The nanobody covered a largely helical surface of the transposase IS30-like HTH domain-containing protein from Leuconostoc, where aliphatic and aromatic side chains lie among polar and charged ones. All structures were predicted, and all binding outcomes were computed from their interfaces rather than measured.

Target sequence: MTSLSSQERTVIQTLLELNYSVRAIARFINRSPATVSVEIHQVTPYKADIAHALALKKRHLRGRHHTH

Starting nanobody: QVQLAESGGGLVQPGGSLRLSCSASGGSSYFKLMGWYRQAPGKQRELVASILDVGIIYTNYADSVKGRFTISRDNVEKRVYLEMNNLKPEDTAVYYCNAQDLSTNYWGQGTQVTVSS

Co-folded model of the target and the binder:
């Protein structure tokens, strides 16, 4: 599953501010409505720069270490 | 009442080109978010290209058409275009114009594109 790009998050924020529906946003960026819905609820009100920074932090904090 | 009308479809040989046009009329007829979809027999309708104009232009293309198709718009004539180059048999489908107004989704009647020898 390809993670959302910074540009995709900017488009999501722009369309939300213009009162477009989750389905319209999903259609434009060619993602599922579920993907968009999960994304927009990560931070309220939705801010693309904050959401992107959180996604990067989550990836970093998870690390690449696996112990058995 | 918003109405979308497609034109420019037809029969072409592989490697050929077509230009599809979509005009919007009725209501405001000015949409920030427009696009082209296609549906081949027995398949689901799929995105071909979309365009968003919010002072900056954003476009999106299906992987299968990148580098061959170009979406553009003319805000004065209230039209959206799809330039299709290097057409292949797998591009054969009914092509639909789409416009979005907040939550409302408008579709044209479709124009047939057939790529065959």
């Amino acid at each position: 599953m390809t993670s959302l790009s910074s540009q995709e998050r900017t488009v999501i924020q722009t369309l939300l501010e213009l009162n477009y529906s989750v389905r319209a946003i999903a259609r434009f960026i060619n993602r599922s409505p579920a993907t968009v819905s999960v994304e927009i609820h990560q931070v309220t009100p939705y801010k693309a720069d904050i959401a992107h920074a959180l996604a990067l932090k989550k990836r970093h904090l998870r690390g690449r270490h696996h112990t058995h | 009442q918003v109405q979308l009308a497609e034109s420019g479809g037809g029969l072409v040989q592989p490697g050929g080109s077509l230009r599809l046009s979509c005009s919007a009329s009725g209501g405001s007829s000015y949409f920030k978010l427009m696009g082209w979809y296609r549906q081949a027999p027995g398949k689901q309708r799929e995105l071909v290209a979309s365009i968003l104009d919010v002072g900056i232009i954003y476009t999106n293309y299906a992987d299968s058409v990148k580098g061959r198709f170009t979406i553009s718009r003319d805000n004065v004539e209230k039209r959206v275009y799809l330039e299709m180059n290097n057409l292949k048999p797998e591009d054969t489908a009914v092509y639909y114009c789409n416009a979005q107004d907040l939550s409302t989704n408008y579709w044209g009647q479709g124009t047939q594109v057939t790529v065959s020898s």

Residues are numbered sequentially along each chain, not by an antibody scheme. Mutations always refer to the binder, and each trial was compared with the best design so far. The starting design could not be placed reliably on the target, so its contacts were unknown.

Trial 1 combined I51L in CDR2 with L102F in CDR3, neither at a position with known contacts. The variant was predicted to perform on par with the starting design and was not kept. Rearranging one aliphatic side chain and making another aromatic left the binding mode unresolved.

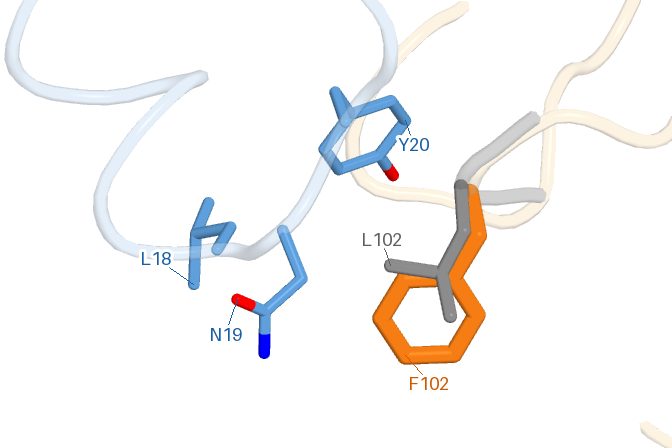
L102F near target L18, N19 and Y20, with the old side chain gray, the new one orange and target residues blue, as in all close-ups. Throughout, dashed lines are the polar contacts of just the one model drawn; the text follows the consensus of the predictions, so the two can differ.

Trial 2 introduced V54L/Y58F at two CDR2 positions whose partners were also unknown. The prediction was a probable loss in affinity. The pair lengthened an aliphatic side chain and removed a hydroxyl, but no reliable complex emerged to show which mattered.

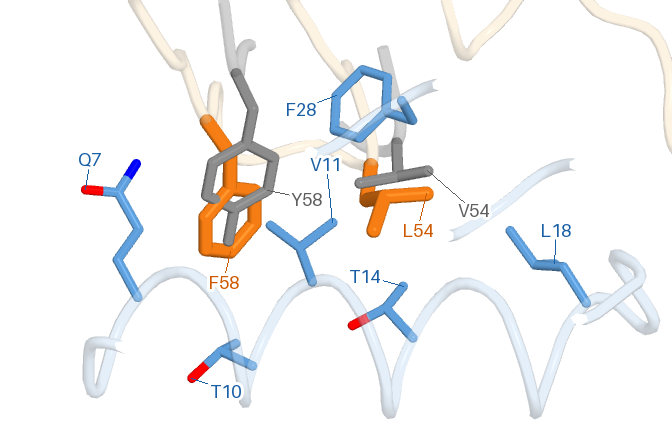
Y58F and V54L near target Q7, V11, T14 and F28.

Trial 3 paired I56V in CDR2 with N105Q in CDR3, again without prior contacts. Predicted recognition of the target was essentially unchanged, and neither mutation was retained. The variant could be placed, however: its longer Q105 amide lay against target R27, while V56 had no consistent partner.

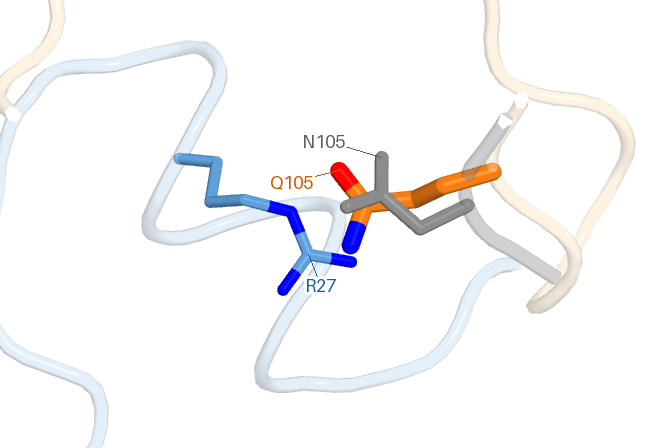
N105Q beside target R27.

Trial 4 applied K32I/S50W/Y58W to CDR1 and CDR2 of the starting design. The binder was expected to lose affinity. Two tryptophans and the loss of a charge made it bulkier and more hydrophobic, but its position remained uncertain and no cause could be assigned.

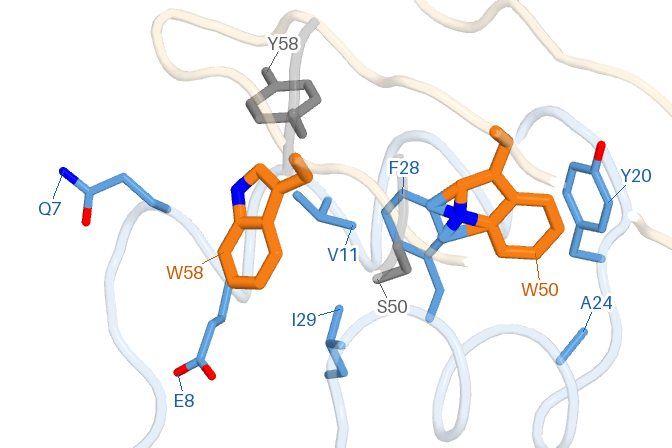
Y58W and S50W near target Q7, V11, F28 and I29.

Trial 5 made L33R/S50I/L52I, also at CDR1 and CDR2 positions with undefined contacts. This variant performed worse than the starting design in the prediction. It gave no dependable complex, so the added charge could not be separated from the two branched side chains.

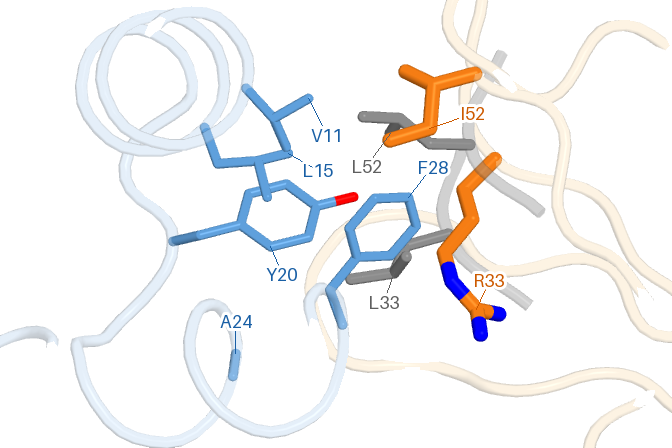
L33R and L52I near target L15, Y20 and F28.

Trial 6 tested T104G alone, at a CDR3 residue with no known partner. The computed outcome was probably no real difference, and the starting design stayed. The variant could be placed, but G104 made no lasting contact, suggesting that the threonine side chain was dispensable.

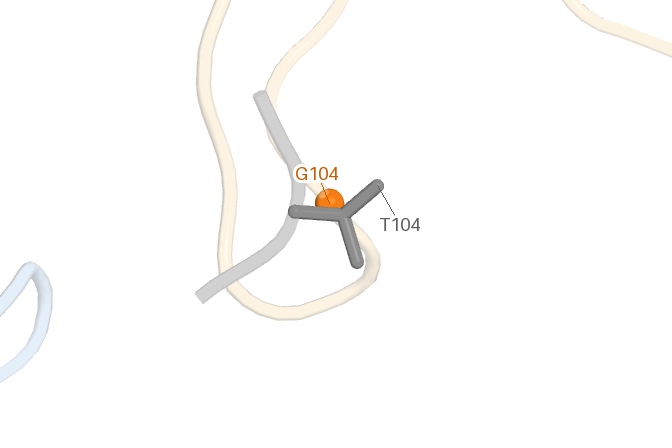
T104G, with the old binder superposed on the new pose and no target residue close enough to draw.

Trial 7 tested L33I alone in CDR1, where the leucine had no established contacts. Predicted recognition improved, and the variant became the best design so far. I33 nestled against target L15, Y20 and F28. Isoleucine has the same size as leucine but branches nearer the backbone, so the gain probably reflected a better shape for this hydrophobic patch.

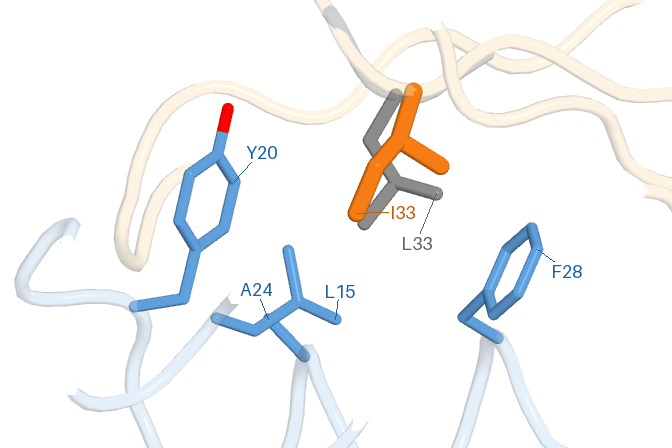
L33I among target L15, Y20, A24 and F28.

Trial 8 added L102M to the L33I design. Binder L102 had rested against target N19 and Y20 and formed a backbone-to-backbone hydrogen bond with S21. The binder was expected to show parity in affinity, and leucine stayed. M102 preserved all these interactions, consistent with a site that accepts either hydrophobic side chain and a hydrogen bond that needs neither in particular.

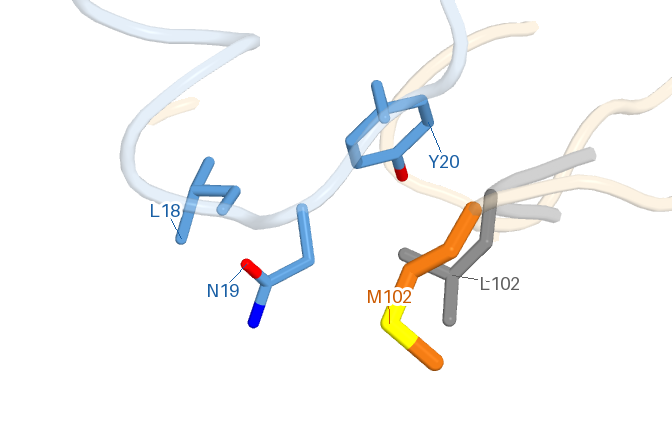
L102M beside target L18, N19 and Y20.

Trial 9 introduced N98Q/Q100W/S103N in CDR3. Binder Q100 had lain against target A24, while N98 and S103 only grazed target R27 and S21, respectively. The variant was predicted to perform far worse, and its placement became unreliable. All three side chains grew, so crowding near the target helix was plausible, though no single mutation could be blamed.

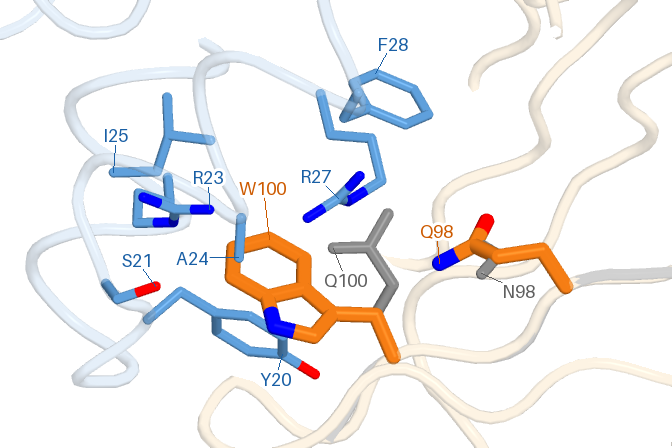
Q100W and N98Q, superposed on the earlier design's pose, near target R23, A24, R27 and F28.

Trial 10 combined I51Y with Q100D. Binder I51 had brushed target F28, and Q100 had contacted target A24. The prediction was a large gain in affinity, and both mutations were carried forward. D100 kept the A24 contact and formed a salt bridge with target R27, while Y51 remained marginal to F28. Binder framework residue Y37 switched from lying against R27 to hydrogen bonding with its backbone. Charge pairing was the likeliest source of the gain, although Q100D was not tested alone.

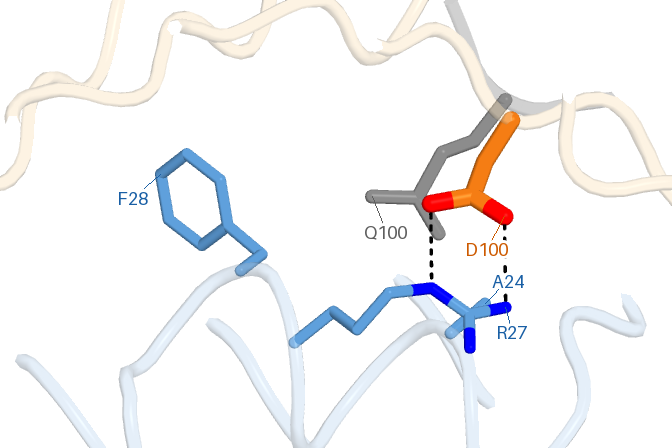
Q100D near target A24, R27 and F28.

Trial 11 made L52W/V54I in CDR2. Binder L52 had sat against target L15 and F28, and V54 against target T14. Predicted recognition was far poorer, and no well-defined complex remained. Tryptophan may have been too large for the space used by leucine, but V54I could also have contributed.

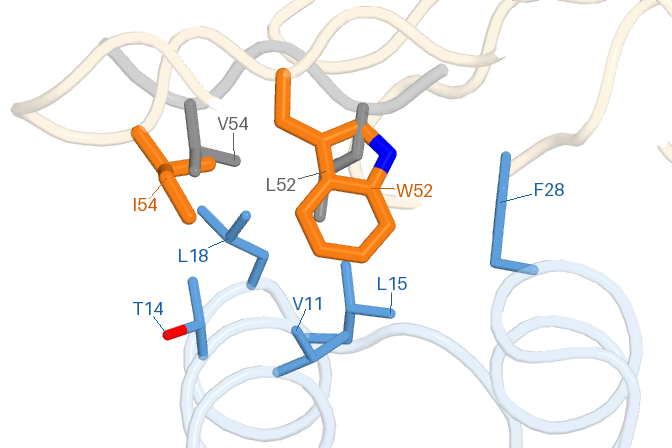
L52W and V54I near target T14, L15, L18 and F28.

Trial 12 applied I33Y/Y58R/N105F. Binder I33 had contacted target L15, Y20 and F28; Y58 had covered target Q7, V11 and F28; and N105 had adjoined target R27. The binder was expected to lose much of its affinity and could no longer be positioned reliably. Added aromatic bulk or a charge beside V11 and F28 could each have disturbed the fit.

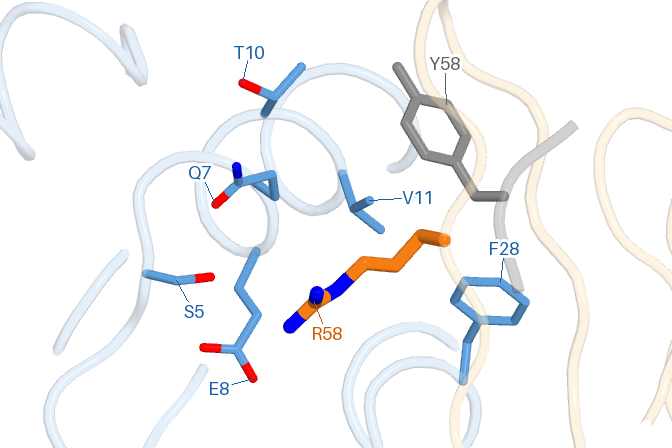
Y58R near target Q7, V11 and F28.

Trial 13 combined I33L with V54T, changing the binder residues that touched the target's L15/Y20/F28 patch and T14, respectively. The variant performed far worse in the prediction. L33 contacted target Y20, A24 and F28 but not L15, while T54 still met T14. Binder K32 also lost target Y20, and binder Y58 lost target Q7. Together with trial 7, this suggested that isoleucine seated the binder better, although an effect of V54T was not excluded.

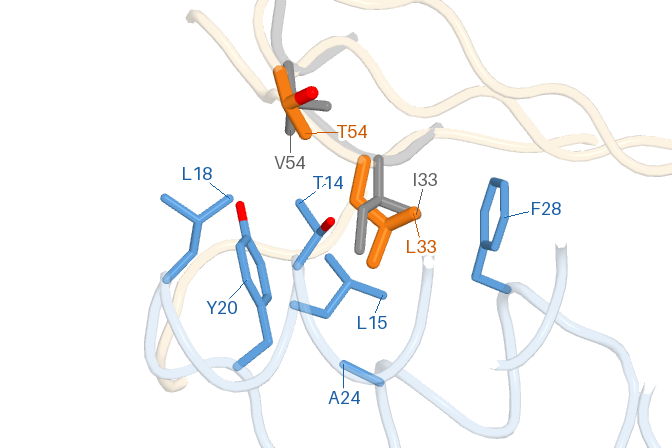
I33L and V54T near target T14, L15, Y20, A24 and F28.

Trial 14 introduced S50I/Y58L/T59W in CDR2. Binder S50 had touched target F28 and hydrogen bonded to its backbone, Y58 had covered target Q7, V11 and F28, and T59 had skimmed F28. The computed result was a large loss in affinity, with no trustworthy placement. Isoleucine lacks the serine hydroxyl and leucine the broad tyrosine ring, so the combination probably degraded the fit around F28.

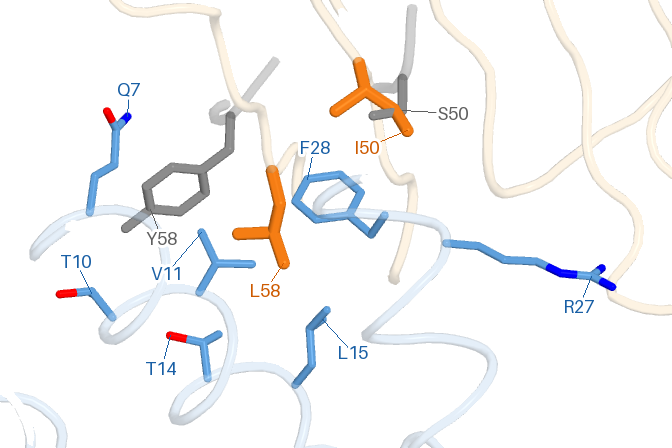
Y58L and S50I near target Q7, V11, R27 and F28.

Trial 15 made Y58M/D100T/L102F. Binder Y58 had contacted target Q7, V11 and F28, D100 had met target A24 and paired with R27, and L102 had rested on target N19 and Y20. Predicted recognition fell sharply, and the binding mode became uncertain. Threonine cannot form the salt bridge, but earlier designs had docked without it, so the other mutations may have shared responsibility.

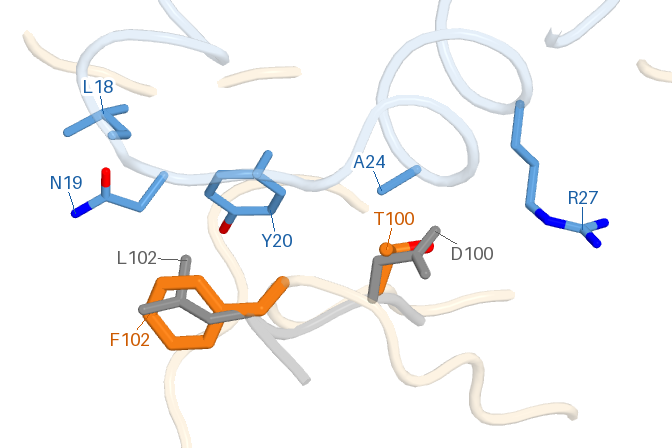
L102F and D100T near target N19, Y20, A24 and R27.

Trial 16 applied S50I/Y51E/L52K. All three binder residues had touched target F28: S50 with a hydrogen bond to its backbone, Y51 only lightly, and L52 together with target L15. A large loss in affinity was expected, and the complex was unresolved. Removing the hydroxyl and placing charges beside a hydrophobic patch were both plausible causes.

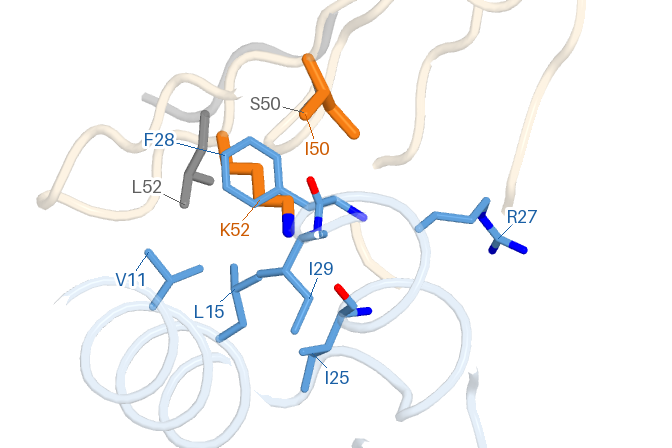
L52K and S50I, superposed on the earlier design's pose, near target V11, L15 and F28.

Trial 17 combined V54S/T59L/T104G. Binder V54 had lain against target T14, T59 had grazed target F28, and T104 had no regular partner. The variant was predicted to perform better, and all three mutations were kept. S54 only brushed target T14 and L18, L59 lightly touched target Q7 and F28, and G104 remained out of contact. Binder I33 lost its contact with F28, and Y58 its contact with Q7. These contacts did not explain the gain, and no mutation could be credited individually.

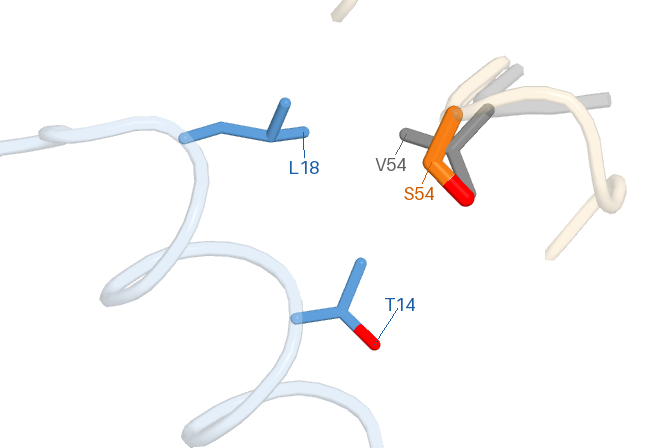
V54S beside target T14 and L18.

The best design overall carried L33I/I51Y/V54S/T59L/Q100D/T104G. It was predicted to bind far better than the starting design, with a confidently modelled interface.

Final nanobody: QVQLAESGGGLVQPGGSLRLSCSASGGSSYFKIMGWYRQAPGKQRELVASYLDSGIIYLNYADSVKGRFTISRDNVEKRVYLEMNNLKPEDTAVYYCNADDLSGNYWGQGTQVTVSS

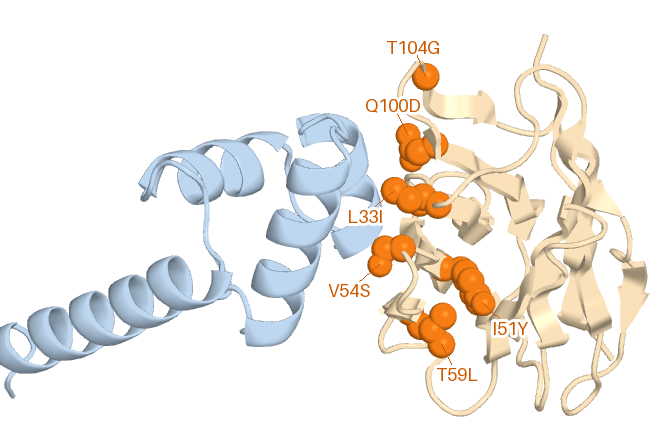
The whole final complex, with the target pale blue, the binder pale orange and side chains that differ from the start as orange spheres.

The predictions favored a close hydrophobic fit over target V11, L15, Y20 and F28. Isoleucine at binder position 33, against L15 and Y20, was the only mutation to improve the design on its own. Binder L52 covered L15 and F28, Y58 covered V11 and F28, and K32 lay along Y20. Leucine or methionine suited binder position 102, beside target N19 and Y20.

They also favored polar partners for target R27 through N30. An aspartate at binder position 100 paired with R27, which binder N105 also contacted. Binder Y37 hydrogen bonded to the target backbone at R27, S50 at F28, and N60 at F28 and I29, while binder L47 rested against target N30. Binder positions 51, 54, 59 and 104 made little or no contact in the final model and accepted substitution.

The predictions disfavored larger hydrophobic residues at binder position 50, bulk or charge at 33 and 52, replacement of Y58, and loss of the acidic group at 100. Because these changes were tested only in combinations, each remained a caution rather than an isolated effect.